Student: What surface of the target does this binder cover?

Tutor: A largely nonpolar patch, formed by strands, a helix and nearby loops, on adenosylcobinamide kinase from Berryella wangjianweii. All structures and outcomes here are computed, not measured in experiments.

Student: The target sequence is: MIAFVTGGAASGKSMLAERIAASHPGPRVYLATMRAEGAEALARIERHRLQRVHAHFTLVERPCGVDDAALPADAAQGCVLLEDLGNLVANEMFPADGPPRDADETADTVTRQVVALERRCALLVVVSPEAGAGTVEPGSPTEAYLRALGTCACRVAARATEAHLCVAGASICLKGAPR

The starting design, a 77-residue minibinder, is: MEELIEELWEKYKELIEDYEENGYDFGDEEIVEKVREDIRELVEEFAKENDVPEELQDDFLSAVMFFFNFWLEERNR

In the binder's third helix, Asn69 only grazes target Cys154. What does N69E do?

Tutor: Predicted binding is unchanged, so the starting design remains the current lead. Glu69 also just grazes Cys154, probably too lightly to matter. Elsewhere, binder Glu2 gains contact with target Ala170.

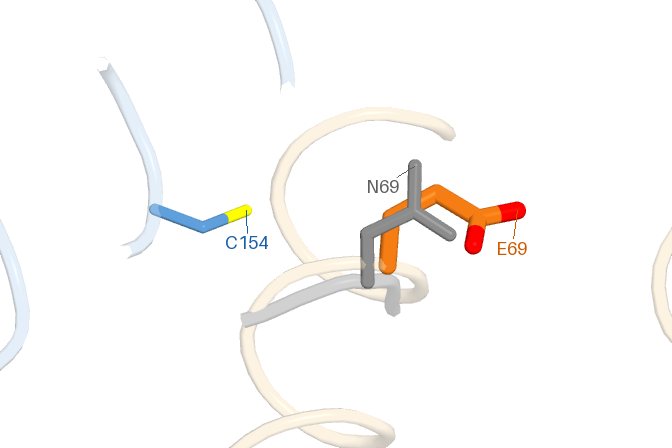
N69E beside target Cys154, with the old side chain gray, the new one orange and target residues blue. Throughout, dashed lines are the polar contacts of just the one model drawn; the text goes by what most predictions agree on, which may be fewer bonds.

Student: On that helix, Ser62 rests against target Glu130, and Phe66 against target Phe4, Thr6, Ala153, Cys154 and Leu174. What about S62E with F66V?

Tutor: The pair is predicted to destabilize the complex and is dropped. The variant cannot be placed reliably on the target. Losing the ring or putting an acid beside Glu130 could each be responsible.

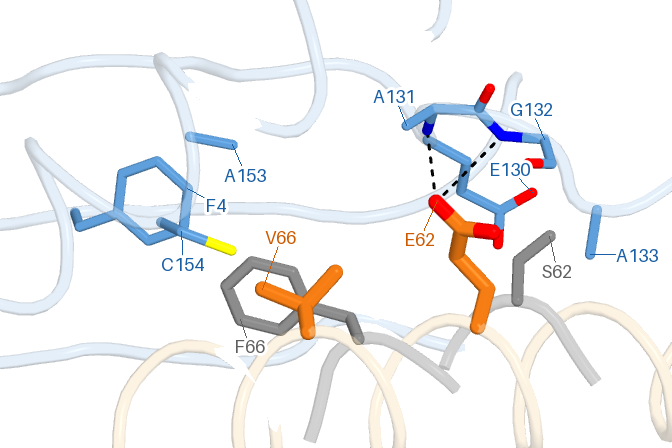
S62E and F66V, with target residues including Phe4, Glu130 and Cys154.

Student: Binder Asp59, also in the third helix, lies near the like charge of target Glu130. How does D59E fare?

Tutor: It is expected to make no real difference and is not kept. Glu59 reaches target Val167 and hydrogen-bonds to the backbone of target Ala168, but the likely repulsion from Glu130 remains.

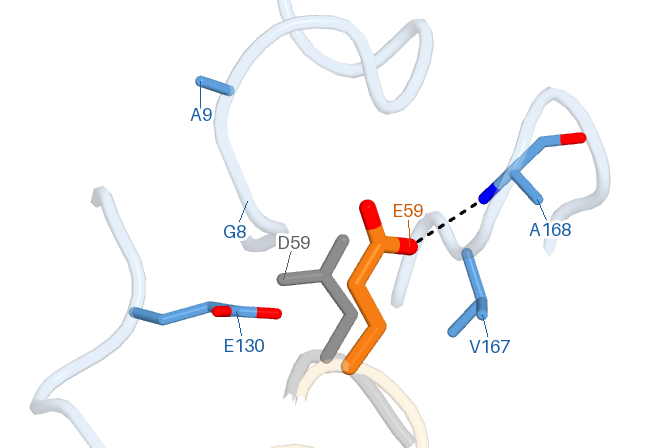
D59E with target Glu130, Val167 and Ala168.

Student: In the same helix, Asp58 has no lasting target contact, and Glu73 brushes target Cys154. What of D58Y with E73R?

Tutor: Predicted binding stays level, and neither is kept. Tyr58 meets target Glu130 and hydrogen-bonds to the backbone of target Ala133. Arg73 lies against target Cys154 and Arg155, where repulsion between the arginines may offset the added contact.

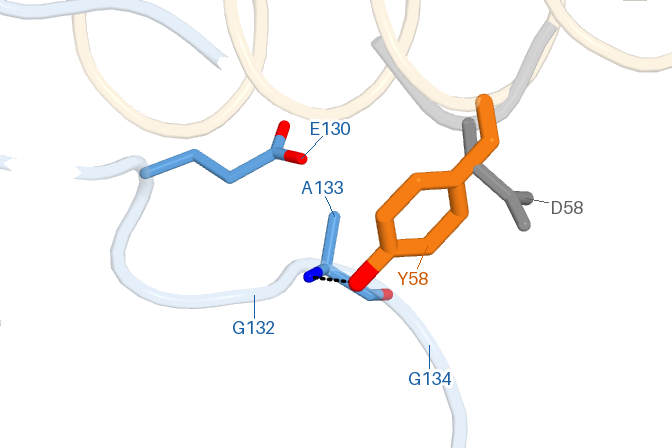
D58Y with target Glu130, Gly132, Ala133 and Gly134.

Student: And E73Y alone, replacing that glutamate at the edge of target Cys154?

Tutor: Predicted binding is greatly improved, and this becomes the current lead. Tyr73 lies along the target helix at Cys154, Arg155 and Ala158, probably supplying a broad surface without arginine's charge. Binder Ser62 also gains a hydrogen bond to target Glu130, and binder Phe70 takes over Phe66's contact with Cys154.

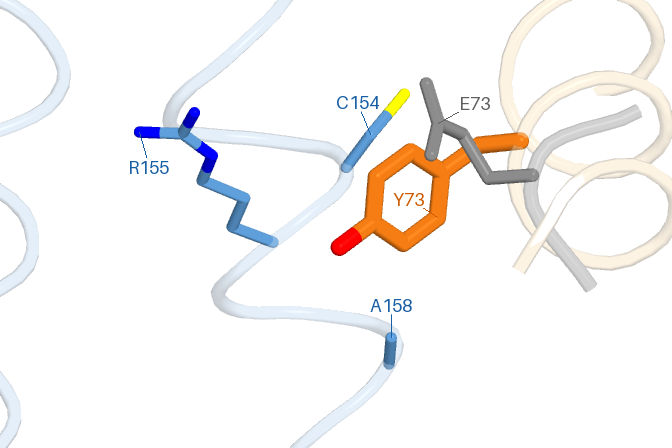
E73Y with target Cys154, Arg155 and Ala158.

Student: Binder Phe66 now touches target Phe4, Thr6, Ala153 and Leu174. What happens with F66W?

Tutor: It is expected to hurt, so phenylalanine stays. Trp66 keeps most of those neighbours but trades Ala153 for target Ala157, suggesting that the larger ring sits less comfortably.

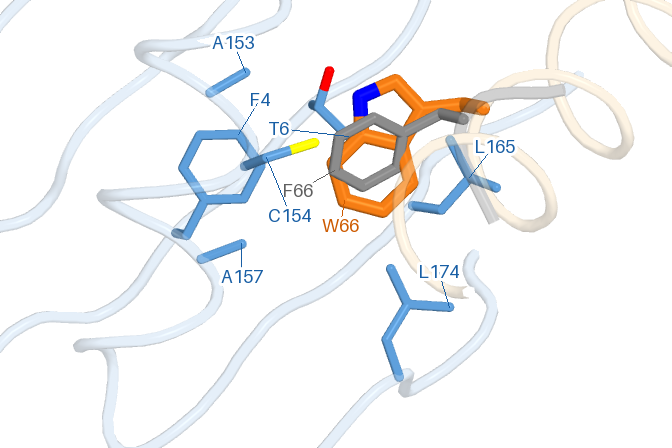
F66W with target Phe4, Thr6, Ala153, Ala157 and Leu174.

Student: Val32, in the binder's second helix, makes no consistent target contact, while Ser62 hydrogen-bonds to target Glu130. What do V32Q and S62G do together?

Tutor: They leave predicted binding unchanged and are set aside. Gln32 does not engage the target either, and Gly62 only skims target Glu130 and Ala133. The serine's hydrogen bond seems dispensable.

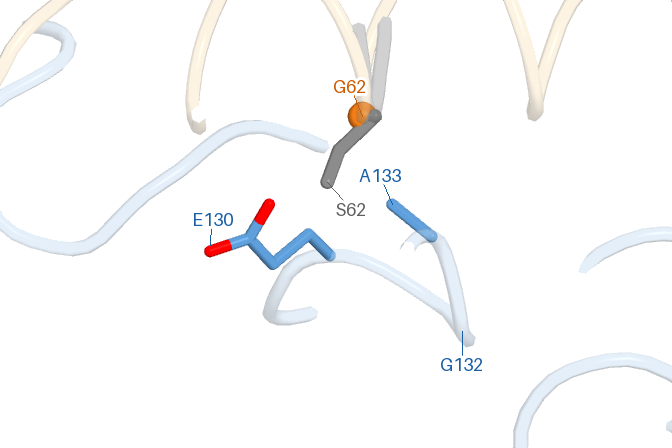
S62G with target Glu130, Gly132 and Ala133.

Student: Glu74, in the binder's third helix, hardly reaches target Ala158. What about E74Y?

Tutor: That edit is predicted to destabilize the complex severely and is dropped. Tyr74 contacts Ala158 and hydrogen-bonds to target Lys175, while binder Phe66 loses target Ala153. Phe66 may be disturbed, but the contacts do not explain so large a loss.

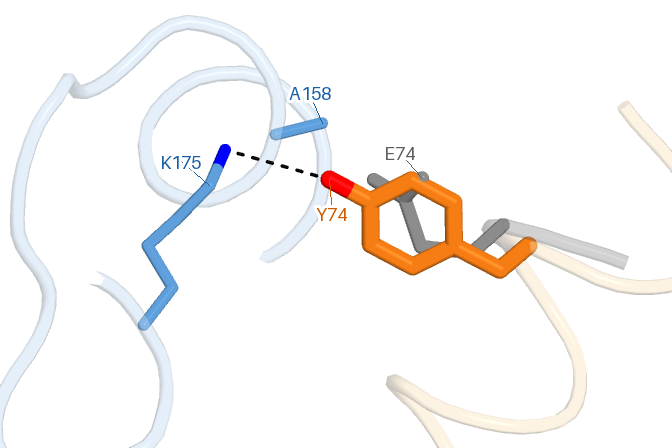
E74Y with target Ala158 and Lys175.

Student: Back at binder Ser62, with its hydrogen bond to target Glu130, what does S62A do?

Tutor: Predicted binding holds steady, and serine stays. Ala62 rests against Glu130 without the hydrogen bond, again suggesting that this bond adds little.

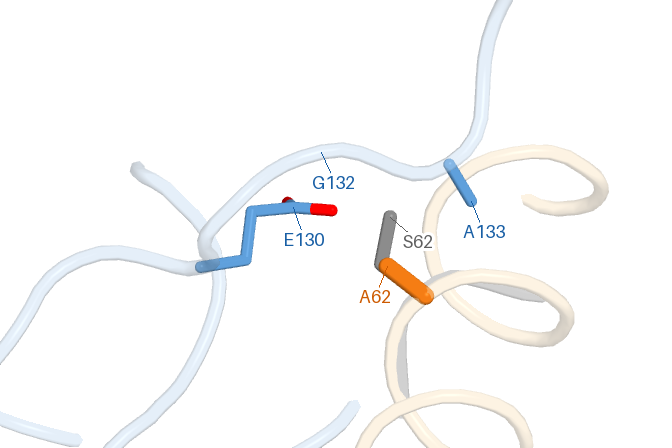
S62A with target Glu130, Gly132 and Ala133.

Student: Phe67, in the binder's third helix, leans on target Leu174. How does F67N fare?

Tutor: It is expected to help, and joins E73Y in the current lead. Asn67 still touches Leu174, while binder Trp9 settles against target Leu165 and Ile172, and binder Ala63 gains target Val167. The smaller side chain may let its neighbours fit more closely.

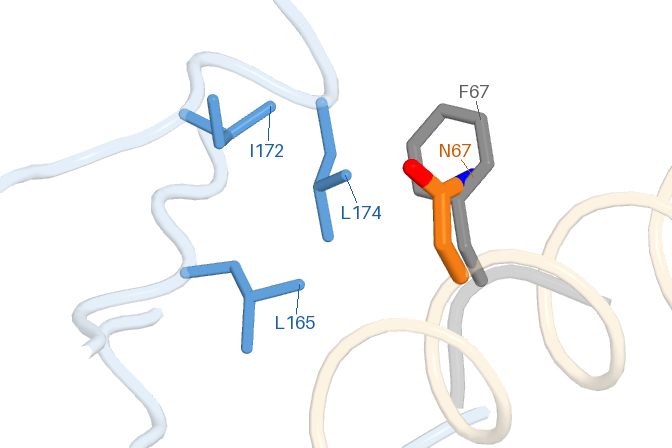
F67N with target Leu165, Ile172 and Leu174.

Student: What about W9Y, replacing that first-helix tryptophan against target Leu165 and Ile172?

Tutor: Predicted binding is reduced, so tryptophan stays. Tyr9 keeps Ile172 but loses Leu165, probably because its ring spans less surface. Binder Ala63 also loses target Val167, although binder Glu2 and Phe66 gain target Ala170 and Leu165, respectively.

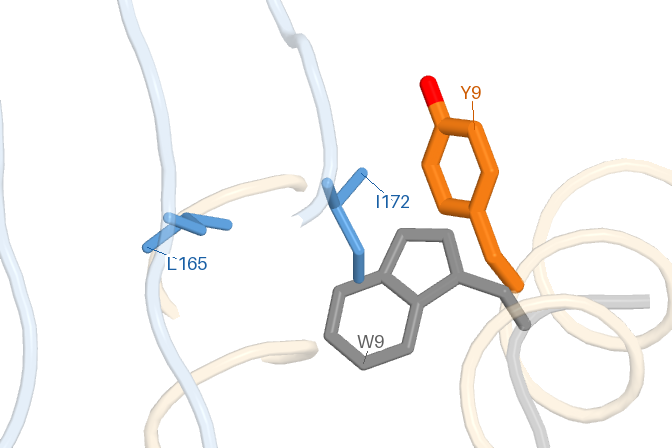
W9Y with target Leu165 and Ile172.

Student: Glu2, at the start of the binder's first helix, just brushes target Ala170. What does E2D do?

Tutor: No real change in binding is predicted, and it is not kept. The shorter acid is similarly peripheral to Ala170.

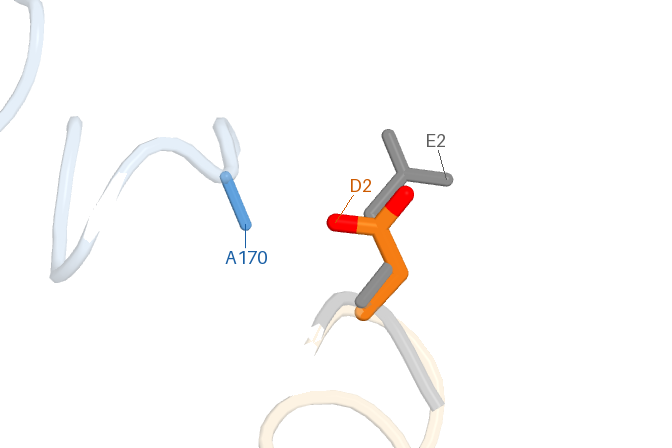
E2D with target Ala170.

Student: And E2A, removing the charge beside target Ala170?

Tutor: This too is expected to be neutral, so the current lead stands. Ala2 scarcely meets Ala170, and binder Glu74 gains contact with target Ala158. The charge at binder position 2 appears unimportant.

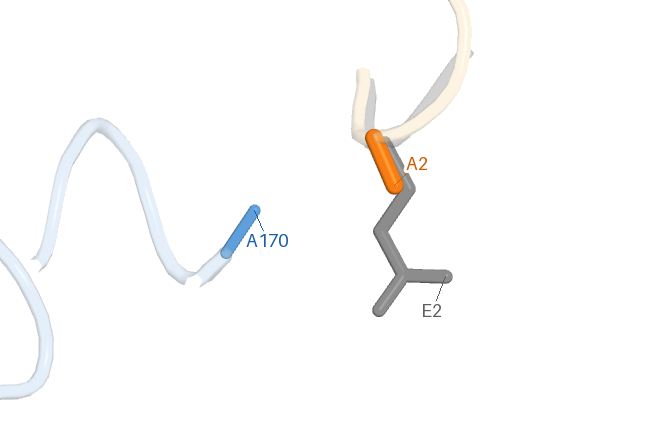
E2A with target Ala170.

Student: Phe70, in the binder's third helix, covers target Cys154, Ala157 and Ala158. What happens with F70R?

Tutor: Predicted binding is sharply reduced, and the edit is dropped. Arg70 touches target Ala157 and Leu174 but gives up Cys154 and Ala158. Binder Ala63 loses target Val167, while binder Glu74 gains Ala158. A flexible, charged side chain probably suits this nonpolar patch poorly.

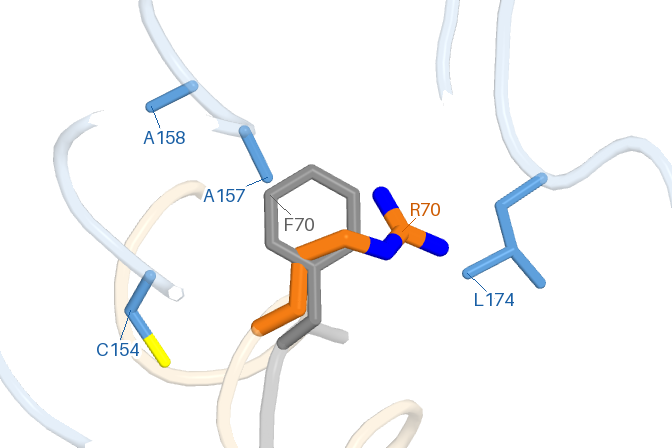
F70R with target Cys154, Ala157, Ala158 and Leu174.

Student: Binder Glu2 grazes target Ala170, and Ala63, in the binder's third helix, sits against target Leu165 and Val167. What about E2Q with A63Q?

Tutor: Together they are predicted to stabilize the complex, and both enter the current lead. Gln2 contacts Ala170 and hydrogen-bonds to the backbone of target Ser171, while Gln63 bonds to the backbone of target Thr6 and Cys166. Binder Ile5 gains Ala170, binder Asp59 presses against target Glu130, and binder Phe66 trades target Leu174 for Ala131. The amides plausibly satisfy free backbone groups on the strands, but neither edit can be credited alone.

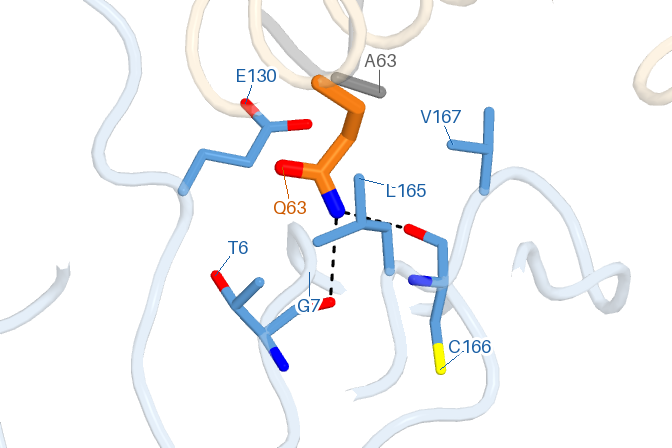
A63Q with target Thr6, Leu165, Cys166 and Val167.

Student: Ile5, in the binder's first helix, now touches target Val167, Ala170 and Ile172. How does I5L fare?

Tutor: Predicted binding is unchanged, and isoleucine stays. Leu5 keeps those contacts and adds target Ser171. Gains elsewhere, at binder Met1 and Gln63, may balance losses at binder Trp9 and Phe66.

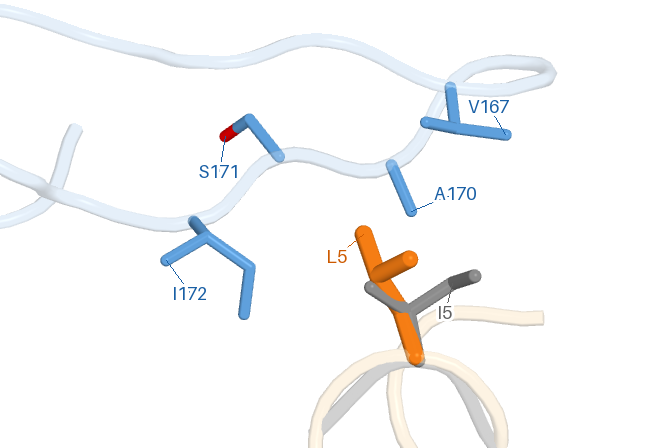
I5L with target Val167, Ala170, Ser171 and Ile172.

Student: Binder Ser62 rests on target Glu130, and binder Phe70 on target Cys154, Ala157, Ala158 and Leu174. What do S62Q and F70E do?

Tutor: They are expected to hurt badly and are not kept. No dependable arrangement of the complex emerges. A charge on the nonpolar patch is a likely cause, as with F70R, though S62Q may contribute.

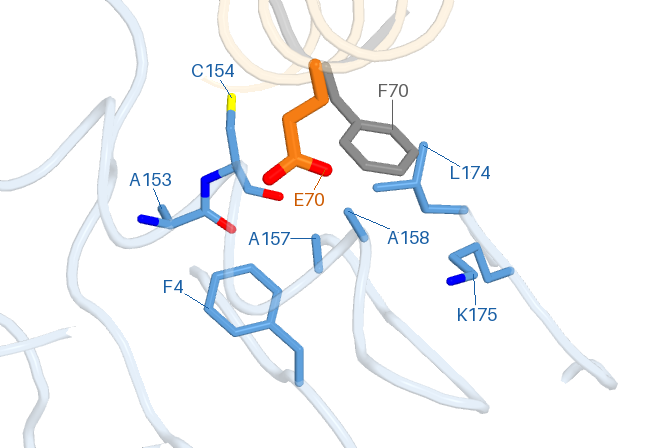
F70E laid onto the earlier design's pose, with target Cys154, Ala157, Ala158 and Leu174.

Student: Binder Gln63 bonds to the backbone of target Thr6 and Cys166, and binder Phe66 nestles among target Phe4, Thr6, Ala131, Ala153, Cys154 and Leu165. What about Q63N with F66V?

Tutor: This variant is predicted to destabilize the complex strongly and is dropped. Asn63 touches target Leu165 and Val167 without the backbone bonds, and Val66 reaches only target Glu130 and Leu165. Binder Phe70 gains target Phe4 and Thr6, binder Trp9 gains target Leu174, and binder Asp59 and Ser62 leave Glu130. Both new side chains may be too short, but their effects cannot be separated.

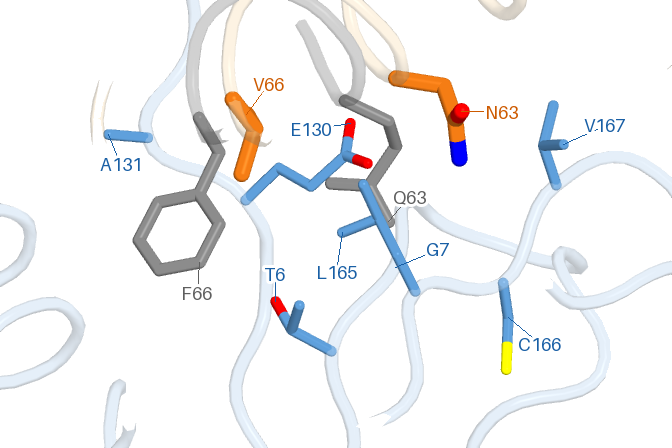
F66V and Q63N with target Thr6, Glu130, Leu165, Cys166 and Val167.

Student: Which design is best overall?

Tutor: The one carrying E2Q, A63Q, F67N and E73Y. Its predicted binding is greatly improved over the start, and its interface is modelled with confidence.

Its sequence is: MQELIEELWEKYKELIEDYEENGYDFGDEEIVEKVREDIRELVEEFAKENDVPEELQDDFLSQVMFNFNFWLYERNR

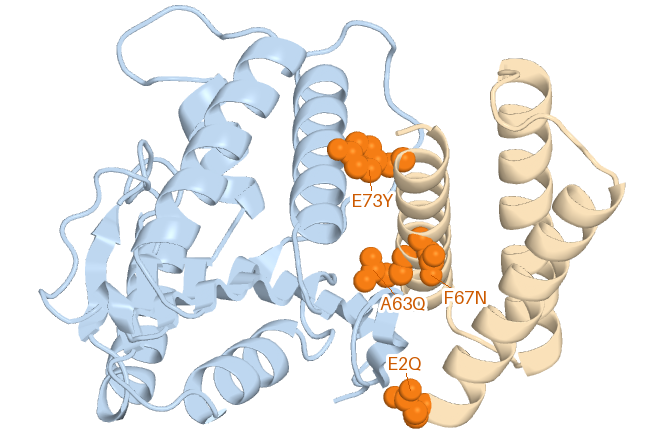
The whole final complex, with the target pale blue, the binder pale orange and side chains that differ from the start as orange spheres.

Student: So what does this target want from a binder?

Tutor: The predictions favor aromatic side chains fitted to its nonpolar surface: binder Phe66 between the target's strands and helix, Phe70 and Tyr73 along that helix, and Trp9 across target Leu165 and Ile172. They accept isoleucine or leucine at binder position 5 and prefer asparagine to phenylalanine at 67. They also favor glutamines at binder positions 2 and 63, introduced as a pair, which reach the target's backbone.

They argue against a charge at binder position 70, tryptophan at 66, and tyrosine at 9 or 74. Valine at 66 also looks unfavorable, though it appears only alongside other edits. Extra hydrogen bonds at the rim bring no dependable gain in predicted binding, so the predictions favor preserving the fit of the central rings first.